The target is a STAS domain-containing protein from the bacterial family Micromonosporaceae, and the sequence here may cover just one domain of it. The binding site is mostly helical, mixing arginines, histidines and aspartates with a patch of nonpolar side chains.

Target sequence: MTAATVDIGTHSDGTVIIAPHGDLGDDDAVDLRRTLIQAIRHTRPLRLVLDLGDVGELDPINLGTLAAACHLGDDHQVAVFLDHPRPEVANRLTAAGVPAHRMRHII

The starting design is a helical minibinder of 83 residues: MSEEKKKKIQELARESYKLDDELLSKGIATYEELDKIGQPMDDLIFAYYATTDKELKKILEEKIIKAYEQEIEALKKLLKENN

Predicted structure:
């Protein structure tokens, strides 16, 4: 049912960029969680950016997953940023527990 | 979550991170082995943010602290037994 694709790259400064495309449904949450844990625990960049600019629908489980990643990153000295969320998505992320400073470039 | 609990969790996480790094650098553990040791704590963090039930959240806060302490004990034991 989901057709989401996820691009993963690393900038020359070591920042890891994870860019999901399309809708993140309930079946995508496990893969997203695994990707985020691997980035935070294994890769350990100073900054991890989730580019949400091409993300359509986000179900509540994926919203919680992003909130958990921000706090797990804080616990492991990885600064997690959620870039380009739509205003309604940013509001839902705030309600799910994402600190305001982790959301950037709200569109 | 109280500021005191948040600070304690951050201190425990910082200790866990240092132990992970030492185990990896000495070749004692692989990323896969460290993932297994950390999985109970990771599961609890994600469960914490998946629920809106305030009473369950309070229970999970205590479980997260315990899980971090148990993770640290396991990492220290692994380091001691291979030194």
């Amino acid at each position: 049912m989901t057709a989401a694709t996820v691009d993963i790259g690393t900038h020359s400064d070591g920042t890891v960029i994870i860019a999901p495309h399309g809708d993140l449904g309930d079946d995508d949450a496990v893969d997203l969680r695994r990707t985020l844990i691997q980035a935070i625990r294994h890769t350990r960049p100073l900054r991890l950016v989730l580019d949400l600019g091409d993300v359509g629908e986000l179900d509540p489980i994926n919203l919680g997953t992003l909130a958990a990643a921000c706090h797990l990153g804080d616990d492991h000295q990885v600064a997690v940023f959620l870039d380009h969320p739509r205003p309604e998505v940013a509001n839902r992320l705030t309600a799910a527990g994402v600190p305001a400073h982790r959301m950037r470039h709200i569109i | 979550m109280s500021e005191e609990k948040k600070k304690k969790i951050q201190e425990l996480a910082r200790e866990s991170y240092k132990l992970d790094d030492e185990l990896l650098s000495k070749g004692i553990a692989t990323y896969e082995e460290l993932d297994k040791i950390g999985q109970p704590m990771d599961d609890l963090i994600f469960a914490y943010y998946a629920t809106t039930d305030k009473e369950l959240k309070k229970i999970l806060e205590e479980k997260i602290i315990k899980a971090y302490e148990q993770e640290i004990e396991a990492l220290k034991k692994l380091l001691k037994e291979n030194n």

All structures and binding effects described here come from computational prediction, with no laboratory measurement behind them. Each mutant makes one swap in the binder and is compared with the baseline, the best design up to that point.

## Mutant 1: F46W

How does F46W compare with the baseline in affinity for the target?

Result: It is predicted to fall short. On binder helix 2, F46 rests against the target's R33, I37, T65 and A68. With tryptophan there, no reliable bound arrangement emerges. The larger ring may not fit this patch, though there are no new contacts to check that against.

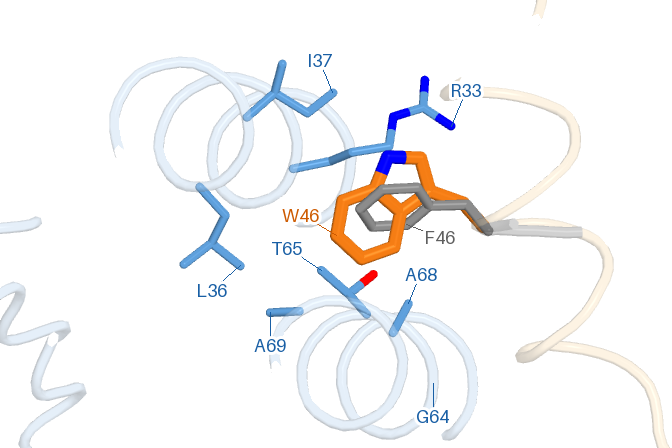
F46W, with the old side chain in gray, the new one in orange, and target residues including R33, I37, T65 and A68 in blue. In every panel, a dashed line is a polar contact in that particular model; a bond that most other predictions lack is treated as absent in the text.

## Mutant 2: I9T

Is I9T likely to harm binding?

Result: No, it is predicted to help. I9, on binder helix 1, only grazes the target's D75, whereas threonine hydrogen-bonds to it. A hydroxyl is plausibly a better neighbor for a carboxylate than a hydrocarbon is. Binder M1 and I45 also settle against target H71, and binder Y68 moves its hydrogen bond from target H76 to D75. I9T joins the baseline.

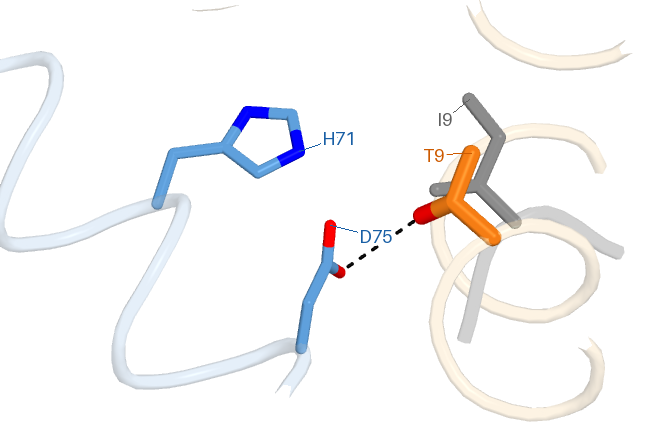
I9T beside target residues H71 and D75.

## Mutant 3: D35F

Does D35F make this a better or a worse binder?

Result: A worse one, by prediction. D35, on binder helix 2, touches and hydrogen-bonds to the target's H42. Phenylalanine cannot make that bond and lies against target R34 and I37 instead. Binder A13 gains contact with target H76, but packing on target R41 and H71 is reduced. The new contacts apparently do not repay the losses.

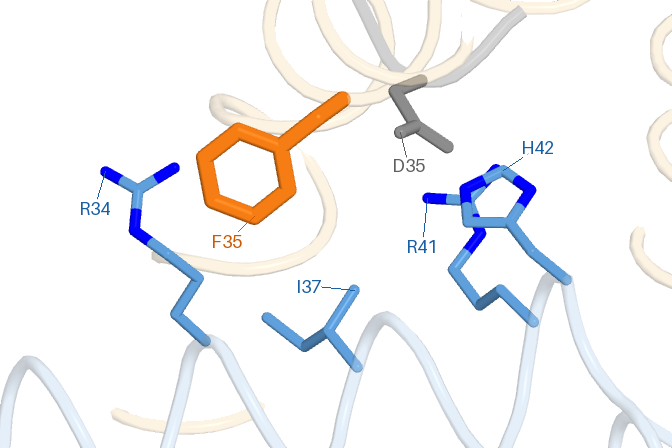
D35F with target residues R34, I37, R41 and H42.

## Mutant 4: Y31E

Would Y31E be worth keeping for binding?

Result: Not especially; predicted binding barely changes. Tyrosine and glutamate both lean on the target's H42 from binder helix 2, which suggests this contact does not need an aromatic ring. The baseline keeps Y31.

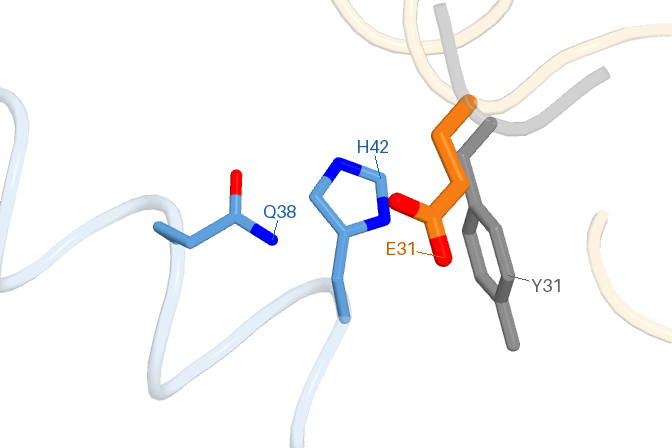
Y31E near target residues Q38 and H42.

## Mutant 5: L24K

How does L24K measure up against the baseline?

Result: Its modelled affinity is lower. L24, on binder helix 1, has no lasting contact with the target. Lysine places a positive charge near the target's R44, so repulsion is a likely cause. Binder M1 and I45 also come away from target H71.

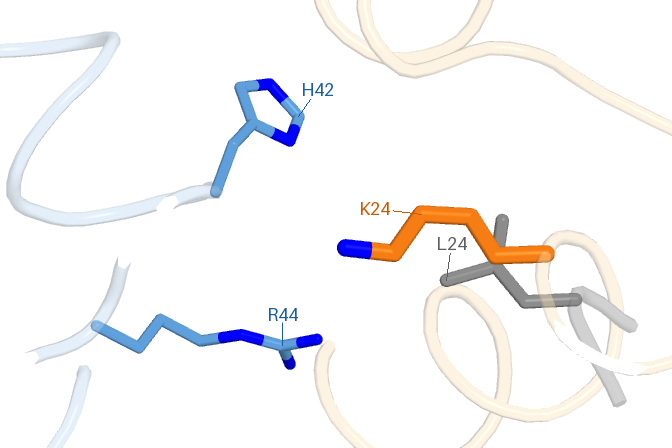
L24K with target residues H42 and R44.

## Mutant 6: Y49F

Is Y49F likely to hurt binding?

Result: Yes, the prediction is that it does. Y49, on binder helix 2, lies across the target's G64, A67, A68 and H71 and hydrogen-bonds to H71. Phenylalanine preserves the packing but lacks the hydroxyl for that bond, and binder D42 also stops packing against target R41. Either loss could contribute in this baseline.

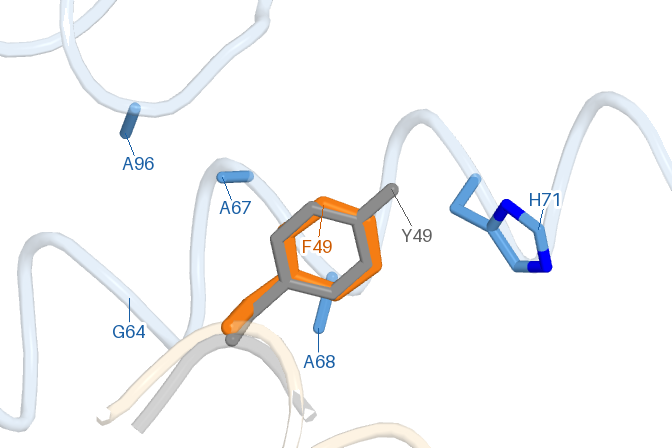
Y49F among target residues G64, A67, A68 and H71.

## Mutant 7: D20T

Is the binder better or worse with D20T?

Result: Neither; it is expected to stay comparable. D20, on binder helix 1, only brushes the target's R41 and R44. Threonine gives up the negative charge and forms a hydrogen bond to target R44, perhaps an even trade. D20 stays.

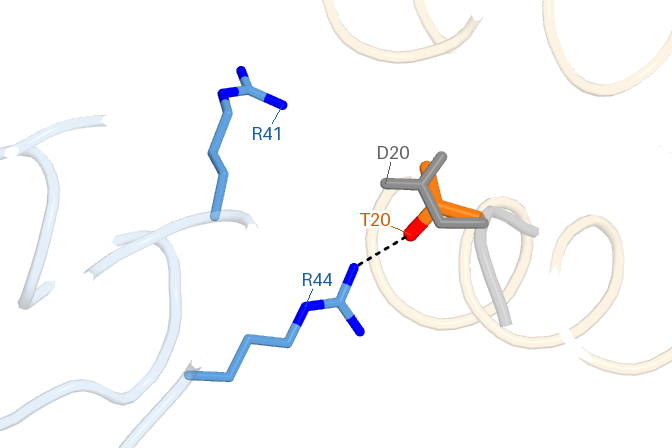
D20T beside target residues R41 and R44.

## Mutant 8: Y68N

If Y68N were adopted, would it be worth keeping?

Result: No, computed binding declines. Y68 extends from binder helix 3 to touch and hydrogen-bond with the target's D75. Asparagine, probably too short to span the gap, makes no steady contact. Binder T9 also loses its bond to D75, and packing on target H71 and H42 thins. A new salt bridge from binder D20 to target R41 does not appear to compensate.

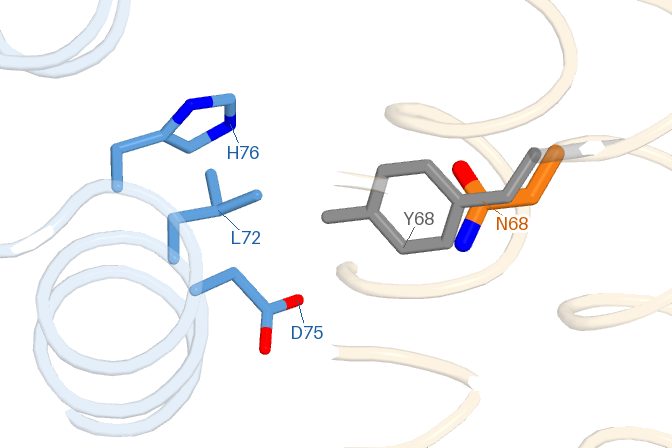
Y68N with target residues L72, D75 and H76.

## Mutant 9: Y17S

Where does Y17S stand relative to the baseline?

Result: It is predicted to bind more strongly. Y17, on binder helix 1, rests on the target's R44. Serine keeps that contact and adds a hydrogen bond to target H76. Binder Q10 now bonds to the backbone of target D74 and binder A13 meets target H76, although binder M1 and D35 lose their packing. The smaller side chain may let helix 1 sit more snugly. The baseline becomes I9T/Y17S.

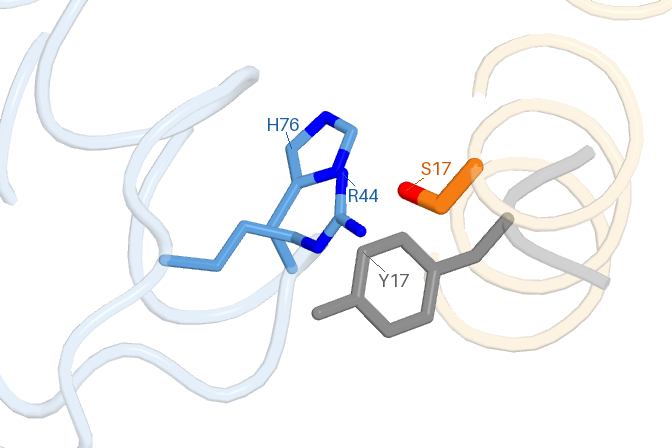
Y17S with target residues R44 and H76.

## Mutant 10: A13G

Should we expect A13G to harm binding?

Result: No, a large benefit is predicted. A13, on binder helix 1, presses against the target's D75 and H76, while glycine hardly reaches them. The gains come elsewhere: binder M1 returns to target H71, binder T9 hydrogen-bonds to that same histidine, and binder Q10 packs against target D74. Glycine usually costs helix stability, but removing the methyl group may let neighboring residues approach the target more closely. A13G is carried forward with I9T/Y17S.

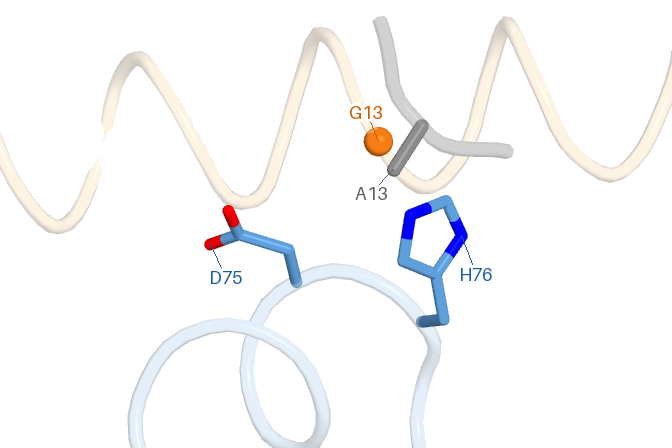
A13G next to target residues D75 and H76.

## Mutant 11: Y49F

On the current baseline, does Y49F make a better or a worse binder?

Result: Neither; modelled binding stays comparable. As before, the ring keeps its packing and loses the hydrogen bond to the target's H71, but this time nothing is lost elsewhere. With binder T9 now bonded to that histidine, the tyrosine hydroxyl may matter less. Y49 is retained.

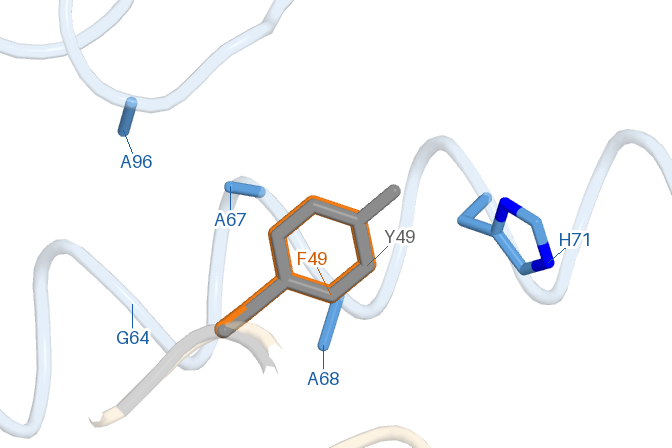
Y49F with target residues G64, A67, A68, H71 and A96.

## Mutant 12: F46T

Is F46T worth adopting for the sake of binding?

Result: Not particularly; little change is predicted. Threonine gives up the ring's contacts with the target's I37, T65 and A68, but still touches target R33 and now hydrogen-bonds to it. Binder M41 picks up target L72, and binder D42 gains a backbone hydrogen bond with target R33. These additions may offset the lost packing. F46 stays.

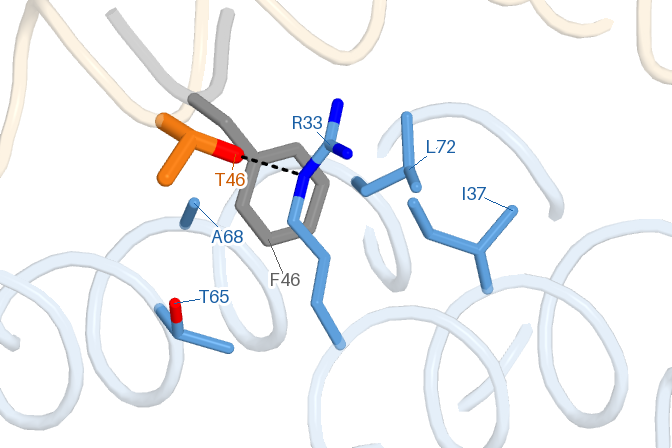
F46T among target residues R33, I37, T65, A68 and L72.

## Mutant 13: D21T

How does the affinity of D21T compare with the baseline's?

Result: The two are predicted to match closely. On binder helix 1, D21's salt bridge with the target's R44 becomes a hydrogen bond from threonine, and binder S17 adds hydrogen bonding to the same arginine. Neutral polar contacts seem able to stand in for the charge pair. The baseline is unchanged.

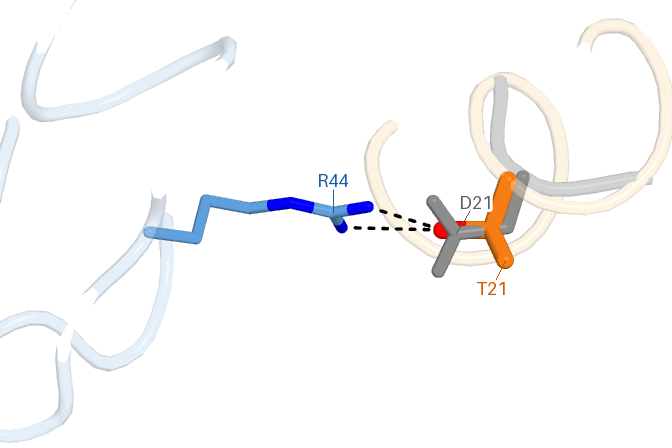
D21T beside target residue R44.

## Mutant 14: F46L

Is F46L likely to weaken binding?

Result: No, it is computed to be neutral. Leucine loses the target's I37 but still covers R33, T65 and A68. A smaller hydrophobic side chain seems adequate here, but with no advantage it is not adopted.

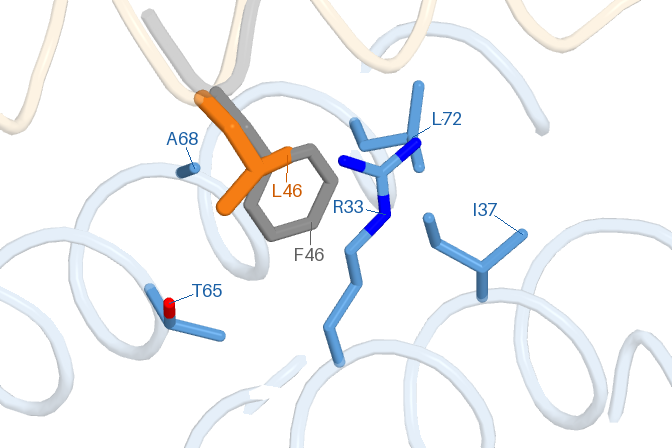
F46L with target residues R33, I37, T65 and A68.

## Mutant 15: I45K

Does I45K leave the binder better or worse?

Result: Neither, according to the prediction. I45, on binder helix 2, sits against the target's H71. Lysine instead lies along target L72 and forms a salt bridge with D75, while binder Y68 gains a bond to target H76. However, binder M1 and T9 lose their hold on target H71, and binder Q10 loses its backbone bond with target D75. Gains and losses appear to cancel, and I45 remains.

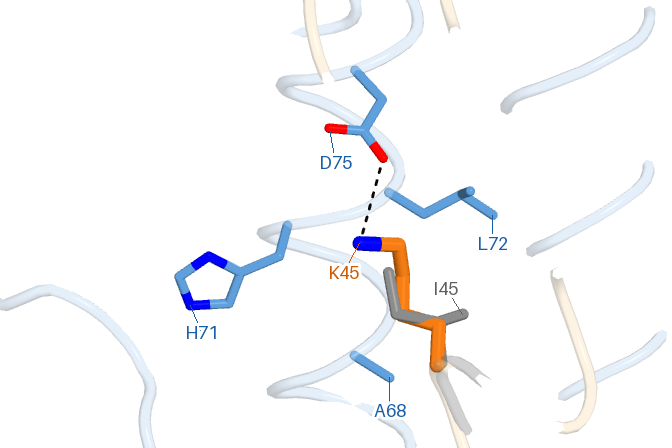
I45K among target residues A68, H71, L72 and D75.

## Mutant 16: R14T

Would R14T earn a place in the design?

Result: Not really; expected binding hardly moves. R14, on binder helix 1, shares a backbone-to-backbone hydrogen bond with the target's D75 and touches Q77. Threonine keeps the backbone bond and hydrogen-bonds to target Q77, while binder Q10 gains packing on D75. The main chain may matter more than the side chain here. R14 stays.

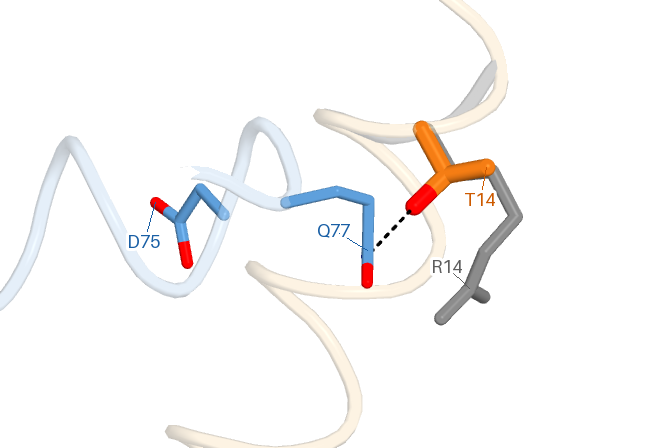
R14T beside target residues D75 and Q77.

## Mutant 17: D20G

How does D20G fare against the baseline?

Result: Its predicted affinity is about the same. Binder D20 only skims the target's R41, and glycine has no steady target contact. Together with D20T, this suggests the position contributes little. The swap is not kept.

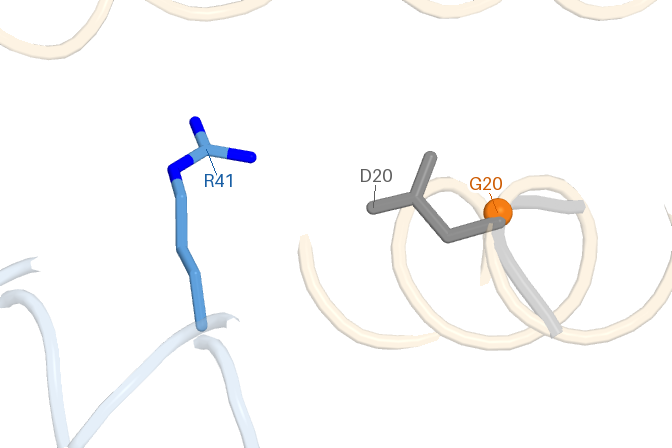
D20G near target residue R41.

## Mutant 18: M1N

Is M1N likely to be harmful to binding?

Result: Yes, weaker binding is predicted. M1, in the loop at the binder's N-terminus, rests on the target's H71, and the shorter, polar asparagine finds no stable partner. Binder T9's bond to target H71 and binder Q10's backbone bond with target D75 also disappear, so methionine may help hold this end of helix 1 in place.

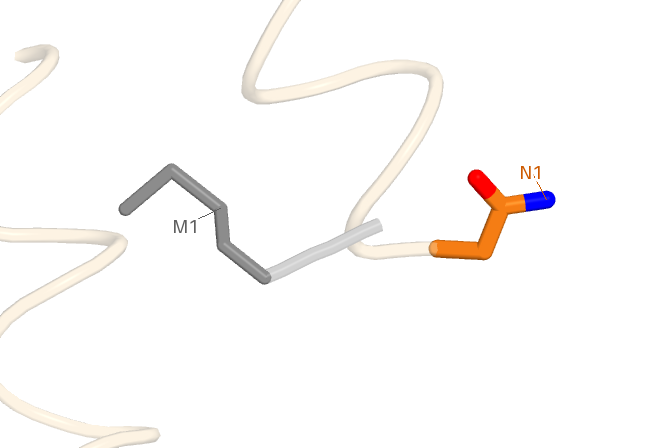
M1N, with the old binder laid onto the new pose and no target residue close enough to draw.

## Mutant 19: G38E

Does G38E give a better or a worse binder?

Result: Neither; computed binding remains comparable. G38, on binder helix 2, scarcely meets the target's R41, while glutamate packs against it and forms a salt bridge. Binder Y68 gains a bond to target H76, but binder D42 loses its packing on R41. That arginine already pairs with binder D42 and E71, so another acid may add little. G38 stays.

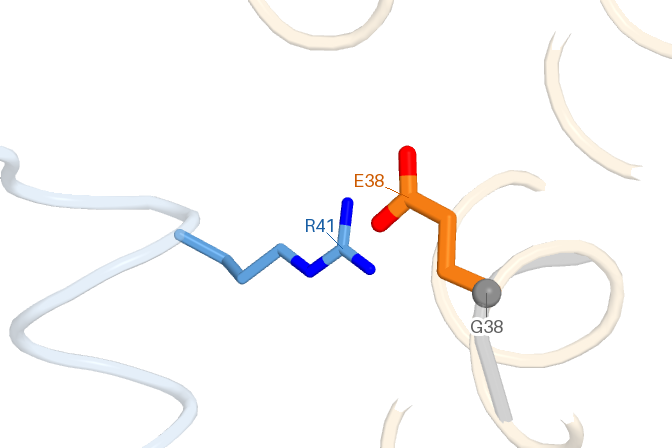
G38E beside target residue R41.

## What this target wants from a binder

The best design in the series is I9T/A13G/Y17S, predicted to bind far better than the starting design.

Final sequence: MSEEKKKKTQELGRESSKLDDELLSKGIATYEELDKIGQPMDDLIFAYYATTDKELKKILEEKIIKAYEQEIEALKKLLKENN

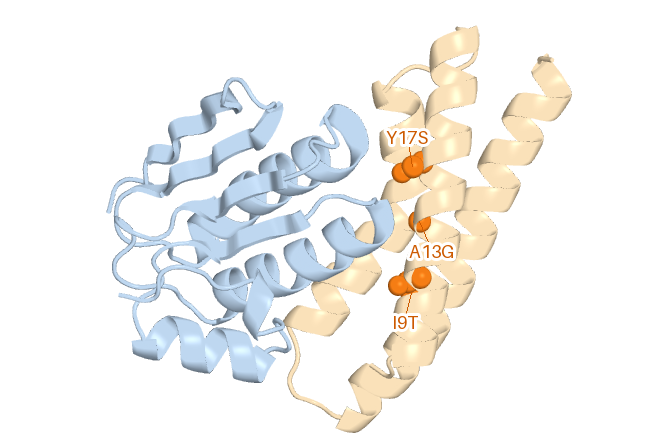
The final complex, with the target in pale blue, the binder in pale orange, and the I9T/A13G/Y17S swaps as orange spheres.

The predictions favor small residues where binder helix 1 passes the target's H71 to H76: a hydrogen-bonding threonine at 9, glycine at 13 and serine at 17. Around them, they favor longer side chains that reach the same stretch, with binder M1 on target H71 and binder Y68 on target D75. Asparagine at either position lowers predicted binding.

On binder helix 2, F46 and Y49 cover the target's patch around A68. Position 46 also accepts leucine or threonine. Tyrosine is the safer choice at 49, since removing its hydroxyl is predicted to hurt in one baseline and is neutral in another.

The target's basic side meets the binder's acids: D43 pairs with target R33, D42 and E71 with target R41, and D21 with target R44, while D35 hydrogen-bonds to target H42. The roles of D42, D43 and E71 rest on modelled contacts alone, as none is swapped. Binder positions 14, 20, 21, 31, 38 and 45 tolerate the swaps tried, and extra salt bridges from 38 or 45 bring no predicted gain. The predictions argue against tryptophan at 46, phenylalanine in place of D35, and lysine at 24, close to the target's R44.